Biochemist: The target is a GntR family transcriptional regulator from Anaerococcus, with this sequence: MFLEIDFKSDLPIYEQIRRGIIIGLANGQINPGDKLPSVREMAENIGINLHTVNKAYKLLEADGVLTMDRRYGSLISEEKNAMKDFDADKISGELDYLLAICKLKGLKKEDFINHINKKWENKND

The starting minibinder is: HLSIDEQIALTQRLMKEYSDEWFAIKGTGSDSAASRARKDQLIDIVAALDGRLIKLLQERAAQ

Predicted complex (target, then binder):
Amino acid sequence: MFLEIDFKSDLPIYEQIRRGIIIGLANGQINPGDKLPSVREMAENIGINLHTVNKAYKLLEADGVLTMDRRYGSLISEEKNAMKDFDADKISGELDYLLAICKLKGLKKEDFINHINKKWENKND
Amino acid sequence: HLSIDEQIALTQRLMKEYSDEWFAIKGTGSDSAASRARKDQLIDIVAALDGRLIKLLQERAAQ
């Protein structure tokens, strides 16, 4: 498992797990059909409470990234199904907020676009 | 006024109590809306306490 947790971050651990798995799927570090550790195994591996992992896995199941099956365990969904029902208006809203922050900090449009290009190229995608 | 060690112990005790309740509800096999809602609430409570515990452990290690 290629999951890195920063215990000093202000970002809740369950959100770090959720984001790490989404990013790993998007950049090919984990693949559709891969079996994740059980909630209990993941909790032991990270050194956190099992309910913290339980929360992360429930969020990932709601995102369509993970399927929790009593027979086969926690399986990474097909990439075409991941984030399929994610609200496109939420993406627009997150972008609006980010752009507002950038504008108030005095970033120029050209500089923002250059940052996007660099970030896209630096993410194994 | 609790010491850092007393805060850690209290947090661990609360986490155990809420986790035990979650397992007890699971063990009944109940699938009522009330049981599901309480189990979800317990997950949120324990996850928040776990985050608190991690910060307390870091604070103690810095002393």

Structural biologist: Every structure and every effect on binding here comes from computation, not from measurement.

Biochemist: What happens in the first trial, with W22Y and A47V in the binder?

Structural biologist: The pair is predicted to boost binding, and this design becomes the current lead. On the first helix, Tyr22 keeps the tryptophan's contact with target His51 and adds a hydrogen bond to target Asn54. On the second, Val47 reaches the target's Tyr14 as well as Lys55, which alanine already touches. Either swap could be responsible.

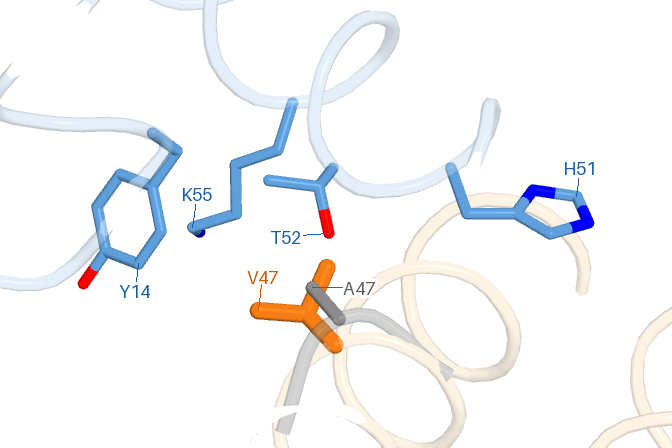
A47V is shown with the old side chain in gray, the new one in orange, and target Tyr14, His51, Thr52 and Lys55 in blue. Throughout, dashed lines are the polar contacts of just the one model drawn; the text follows the consensus of the predictions, so the two can differ.

Biochemist: Building on that, what does M15Q do?

Structural biologist: Predicted binding is weaker, so Met15 stays. Both side chains only graze target Asn49 from the first helix, and binder Val46 even gains a contact with that residue. The contacts don't explain the loss.

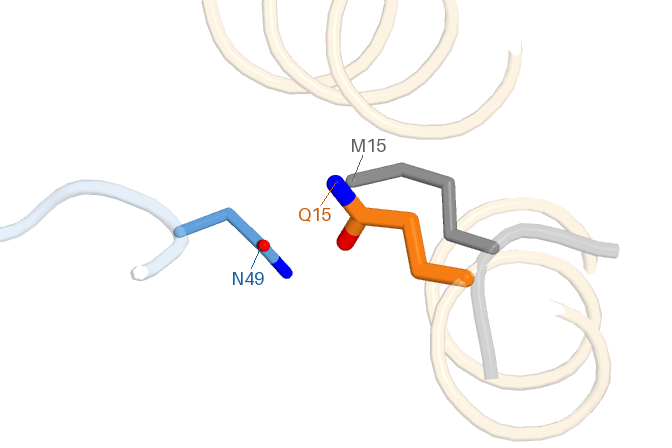
M15Q is shown beside target Asn49.

Biochemist: And I4V with D50E?

Structural biologist: They are predicted to be tolerated, with no gain, so the current lead stands. Binder position 4 makes no lasting contact either way. On the second helix, Asp50 rests against target Asn49 and hydrogen bonds to target Thr52. Glutamate does both and also reaches the target's Ile48 and Asn49 backbone. Perhaps offsetting that, binder Ile43 loses target Lys58, and binder Val47 loses target Lys55.

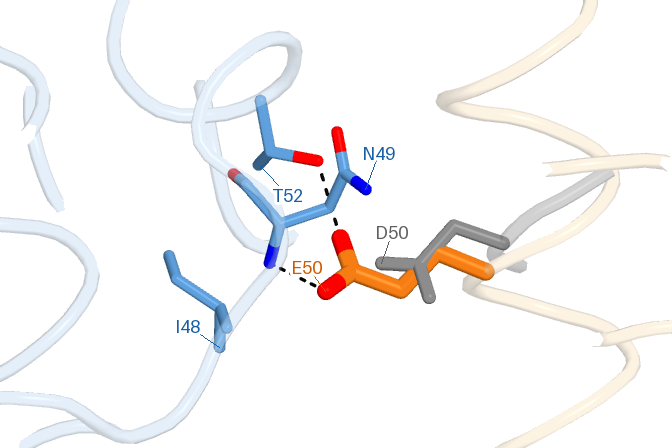
D50E is shown with target Ile48, Asn49 and Thr52.

Biochemist: What about D50E alone?

Structural biologist: Predicted binding is about the same, and Asp50 remains. The longer acid preserves the contacts with target Asn49 and Thr52, but its extra hydrogen bond to the Asn49 backbone brings no evident benefit.

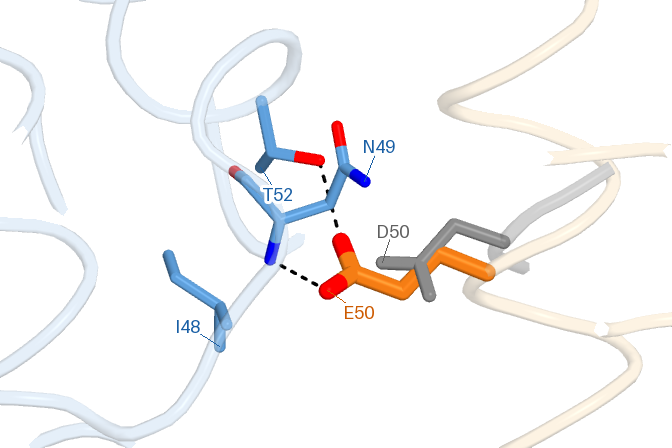
The single swap D50E appears near target Ile48, Asn49 and Thr52.

Biochemist: How do D40P and D50L fare?

Structural biologist: They are predicted to be severely damaging and are dropped. In the current lead, Asp40 forms a salt bridge with target Lys58, and Asp50 hydrogen bonds to target Thr52. The variant cannot be placed reliably on the target. Neither new side chain can make those bonds, and proline may also distort the second helix.

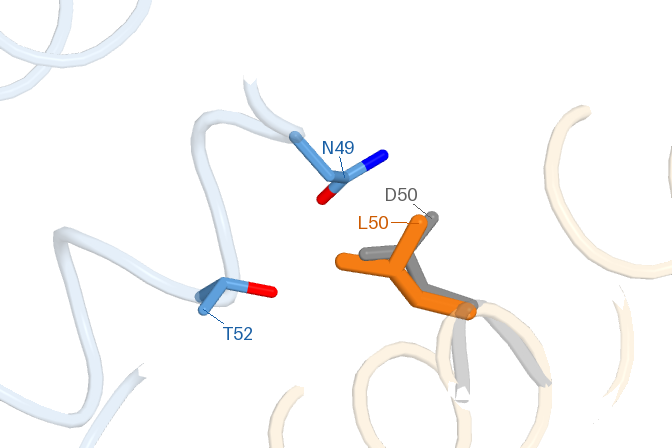
D50L is shown near target Asn49 and Thr52, with the variant laid onto the earlier design's pose.

Biochemist: What comes of V46N?

Structural biologist: This swap is predicted to be advantageous and joins the current lead. Asparagine lies against target His51 from the second helix, as valine does, while nearby binder Ile43 gains a contact with target Asn54. A polar side chain may suit these polar surroundings, though it shows no new hydrogen bond.

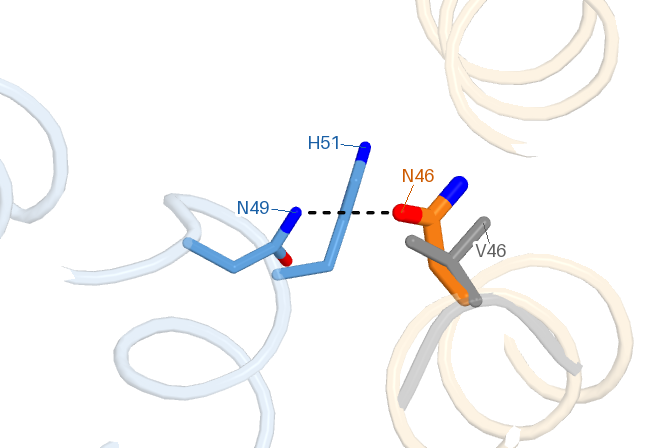
V46N is shown with target Asn49 and His51.

Biochemist: And S19E, F23Y, N46Y and D50Y together?

Structural biologist: Predicted binding is far weaker, and none is kept. Before the swaps, binder Ser19 hydrogen bonds to target His51, while binder Phe23, Asn46 and Asp50 touch target Leu50, His51 and Asn49, respectively. Afterward there is no trustworthy arrangement to inspect. Every replacement is larger, so crowding is plausible, but no single swap can be blamed.

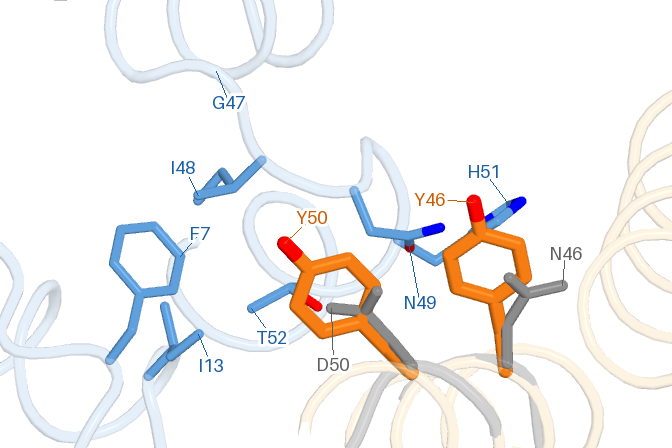
D50Y and N46Y are overlaid on the earlier design's pose, with target residues including Ile48, Asn49, His51 and Thr52.

Biochemist: What does D50E do now that the binder carries Asn46?

Structural biologist: Here it is predicted to diminish binding, so Asp50 stays. Aspartate touches target Asn49, and glutamate adds a contact with target Ile48 and hydrogen bonds to the target's Asn49 backbone and Thr52. Other contacts appear too, but binder Ile43 loses target Asn54. That loss might matter, though the contacts give no clear explanation. A swap tolerated in one design can be costly once a neighbor changes.

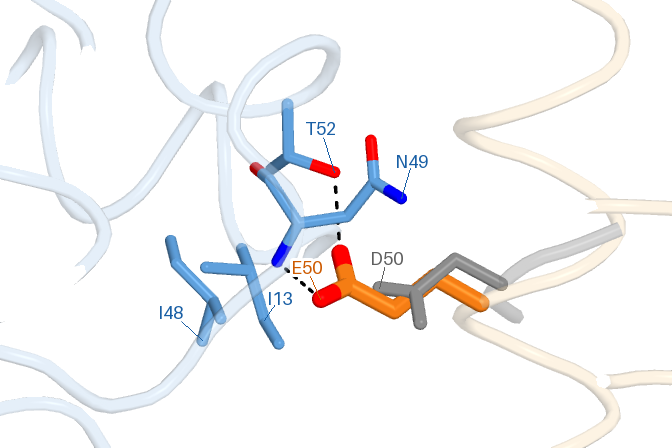
D50E is shown among target Ile13, Ile48, Asn49 and Thr52.

Biochemist: How about N46V with Q58N?

Structural biologist: The pair is predicted to be neutral, leaving the current lead in place. Val46 still meets target His51, and Asn58, late in the second helix, keeps glutamine's hydrogen bond to the backbone of target Phe7. Elsewhere the binder gains contacts with target Asn49 and Thr52 and loses some with Asn54 and Lys55, which may balance out.

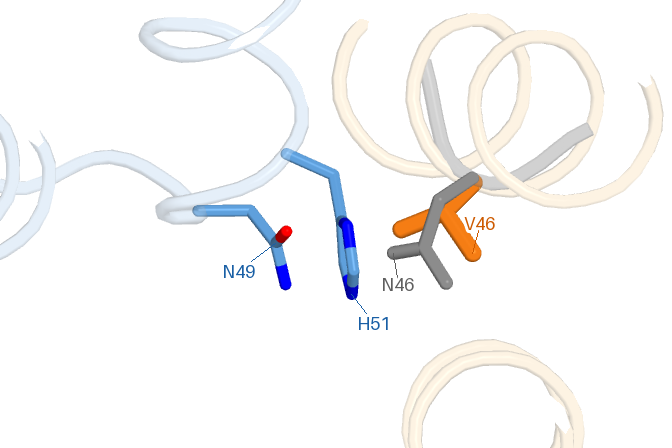
N46V is shown beside target Asn49 and His51.

Biochemist: What is the outcome for H1M, K26E, A33P and I43L?

Structural biologist: The set is predicted to be damaging and is discarded. Binder positions 1, 26 and 33 have no stable contact before or after. Leu43 touches the same target residues as isoleucine, His51, Asn54, Lys55 and Lys58, but binder Asp40 loses its salt bridge to that last lysine. Leucine's shape or a proline in the second helix could be the cause, and the trial doesn't separate the swaps.

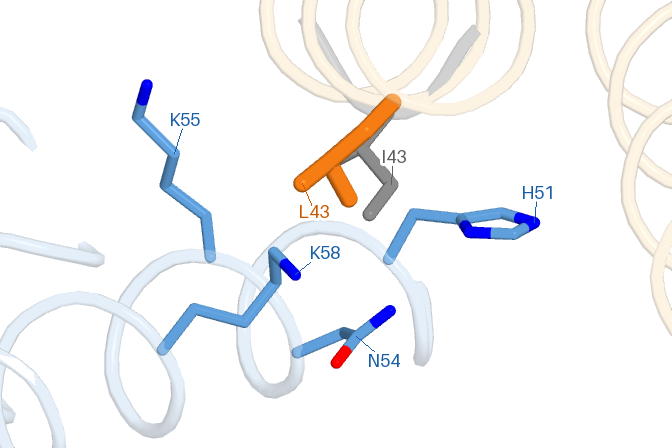
I43L is shown with target His51, Asn54, Lys55 and Lys58.

Biochemist: And M15L with D44Y?

Structural biologist: They are predicted to diminish binding sharply, so both are left behind. Binder Met15 only brushes target Asn49, whereas Asp44, on the second helix, forms a salt bridge with target Lys55. The variant's placement is uncertain. Trading that charge pair for a bulky neutral ring is a likely cause, though Leu15 may contribute.

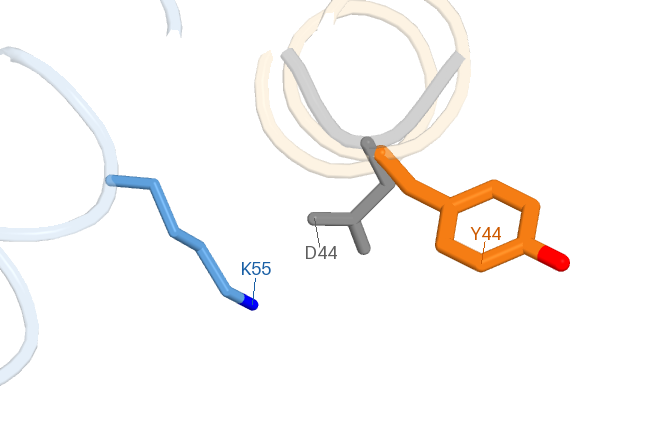
D44Y is shown near target Lys55, with the variant superimposed on the earlier design's pose.

Biochemist: What do D40E and V47I give?

Structural biologist: Much weaker predicted binding, and the current lead is unchanged. Its Asp40 pairs with target Lys58, and its Val47 nestles against target Tyr14 and Lys55. The variant yields no dependable complex. Each swap adds just one carbon while preserving the chemistry, which suggests that size matters at one or both sites.

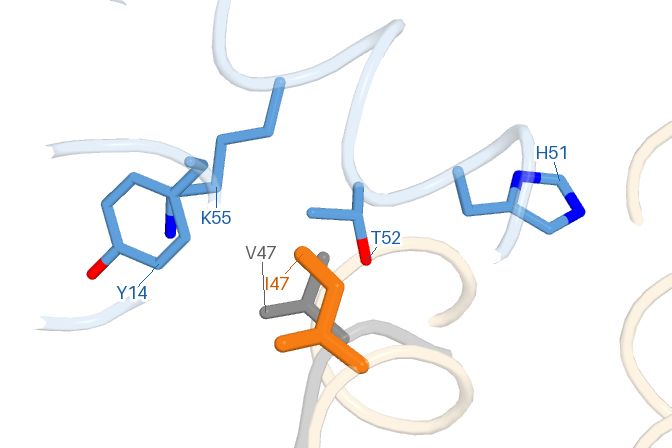
V47I is shown among target Tyr14, His51, Thr52 and Lys55.

Biochemist: How does the trial with Y22Q and I43D turn out?

Structural biologist: It is predicted to be very damaging, and neither swap is retained. Binder Tyr22 leans on target His51 and hydrogen bonds to target Asn54, while binder Ile43 touches both, along with target Lys55 and Lys58. The new contacts can't be read with confidence, but losing the ring and introducing a short acid may leave this patch poorly covered.

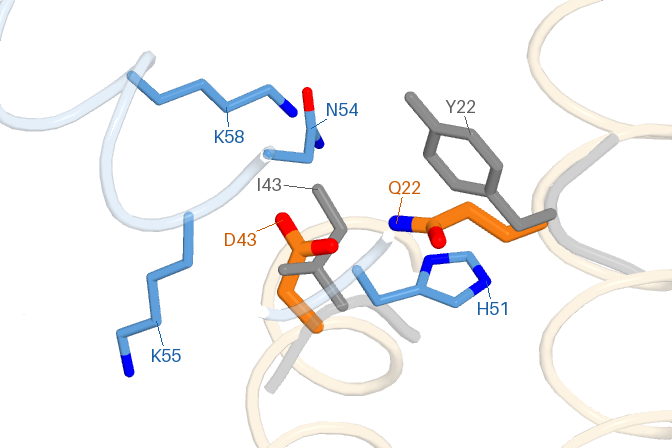
I43D and Y22Q are shown with target His51, Asn54, Lys55 and Lys58.

Biochemist: What does Q58Y do?

Structural biologist: It is predicted to diminish binding, so the current lead keeps Gln58. Tyrosine rests against target Lys8 but gives up glutamine's hydrogen bond to the backbone of target Phe7. In this design, the new contact may not make up for the lost bond.

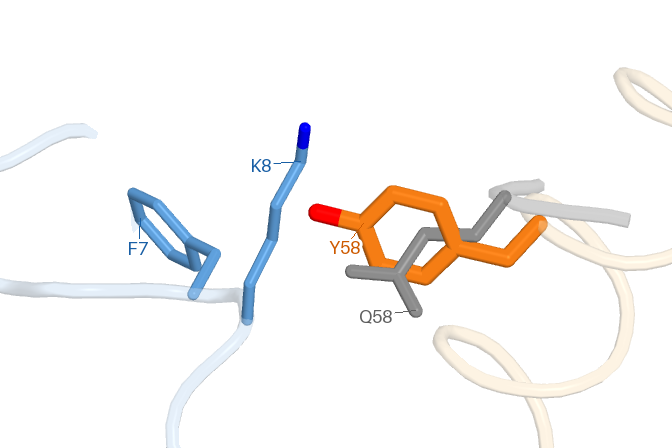
Q58Y is shown beside target Phe7 and Lys8.

Biochemist: What about I43H and N46T?

Structural biologist: Predicted binding is far weaker, so the current lead holds. Binder Ile43 and Asn46 both touch target His51, and the variant finds no convincing fit. A rigid, mostly neutral histidine ring may sit poorly beside the target's lysines, though its effect isn't isolated.

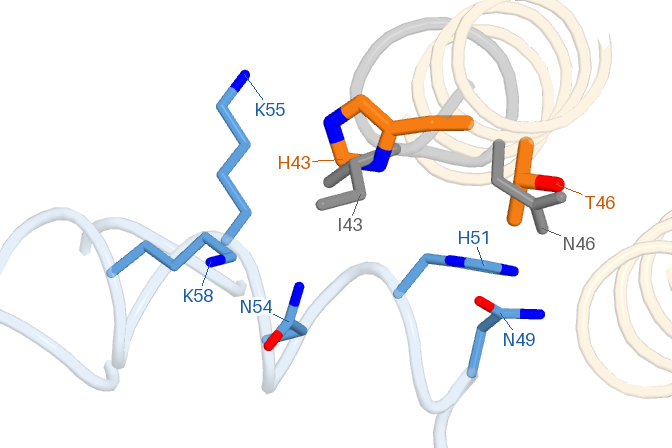
I43H and N46T are shown with target Asn49, His51, Asn54, Lys55 and Lys58.

Biochemist: And I43E, N46T, Q58Y and E59A together?

Structural biologist: Predicted binding is stronger, and all four enter the current lead. Where isoleucine offers only nonpolar contact, binder Glu43 hydrogen bonds to target His51 and Asn54 and forms a salt bridge with target Lys58, though it no longer touches Lys55. Binder Thr46 stays against target His51, binder Tyr58 trades the backbone hydrogen bond for contact with both target Phe7 and Lys8, and position 59 has no lasting contact either way. Glutamate's reach and charge look well matched to this polar, positive patch, but the credit belongs to the set.

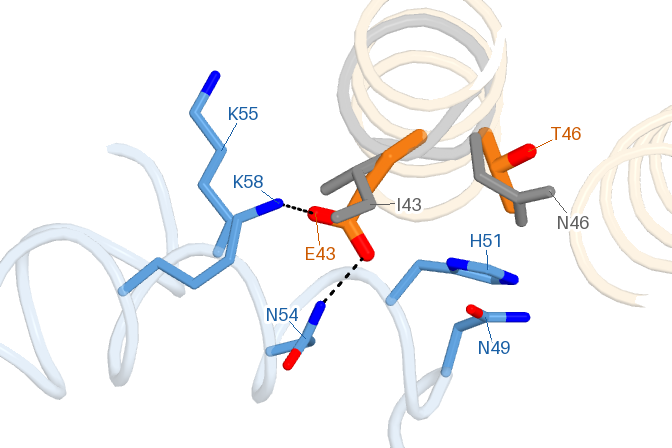
I43E and N46T are shown with target Asn49, His51, Asn54, Lys55 and Lys58.

Biochemist: How do I4V, Y22W, E43I and V47A fare?

Structural biologist: They are predicted to be damaging, and none is carried forward. Binder Ile43 cannot make glutamate's hydrogen bonds or salt bridge, and Ala47 touches only target Lys55, where valine also meets target Tyr14, His51 and Thr52. Either loss could explain the result. Binder Trp22 still lies against target His51, and position 4 remains outside the interface.

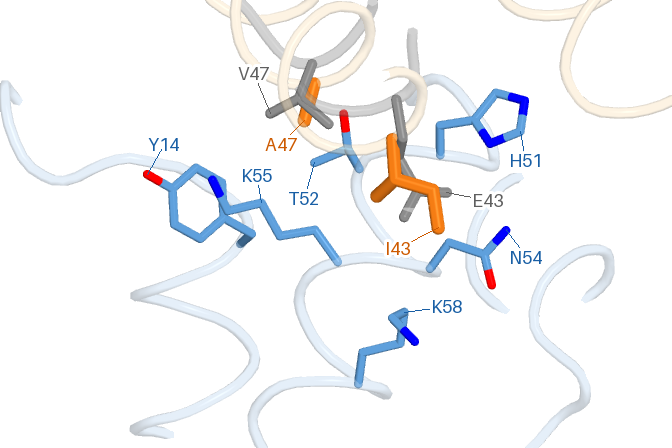
E43I and V47A are shown among target Tyr14, His51, Thr52, Asn54, Lys55 and Lys58.

Biochemist: What comes of A48D and G51A?

Structural biologist: The pair is predicted to be advantageous and joins the current lead. Both positions lie in the binder's second helix, and neither holds a contact with the target before or after, so the contacts don't account for the gain. Alanine favors a helix more than glycine does, and another acid might complement the target's lysines, but both ideas are inferences.

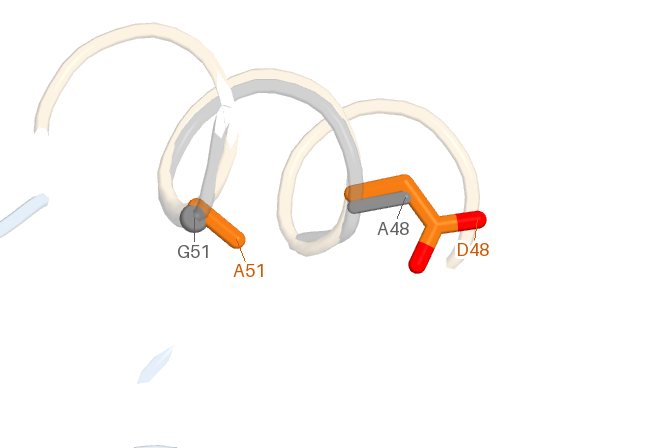
A48D and G51A are shown on the binder, with no target residue near enough to be drawn.

Biochemist: Which design comes out best overall?

Structural biologist: The one carrying W22Y, I43E, V46T, A47V, A48D, G51A, Q58Y and E59A relative to the start. Its predicted binding is far stronger than the starting design's, and its interface is modelled with confidence. Its sequence is: HLSIDEQIALTQRLMKEYSDEYFAIKGTGSDSAASRARKDQLEDITVDLDARLIKLLYARAAQ

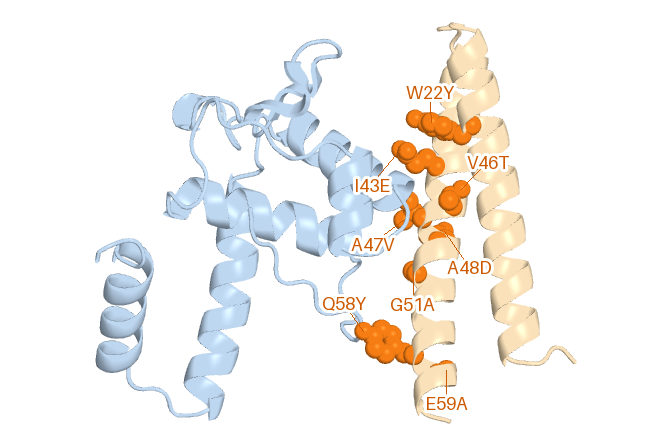
The whole final complex is shown with the target in pale blue, the binder in pale orange, and the side chains that differ from the start as orange spheres.

Biochemist: So what does this target want from a binder?

Structural biologist: The predictions favor an acidic face on the binder's second helix. Asp40 and Glu43 pair with target Lys58, Asp44 pairs with target Lys55, and Asp50 hydrogen bonds to the target's Thr52 and Asn49 backbone. Length seems to matter along with charge: glutamate at 43 also reaches target His51 and Asn54, while at 50 it is no better than aspartate and sometimes worse.

They also favor surrounding target His51, with binder Ser19 for a hydrogen bond, aromatic rings at 22 and 23, a small polar residue at 46, and valine at 47, which extends to target Tyr14. Farther out, binder Met15 meets target Asn49, and binder Ile54 and Tyr58 cover target Phe7, although that tyrosine is unfavorable when introduced alone.

They argue against glutamine at 15 and against replacing the acids at 40, 44 and 50 with proline or large uncharged residues. Aspartate or histidine at 43 and bulkier side chains at 46 and 47 also look risky. Apart from the one at 15, these warnings come from combined swaps, so each is tentative.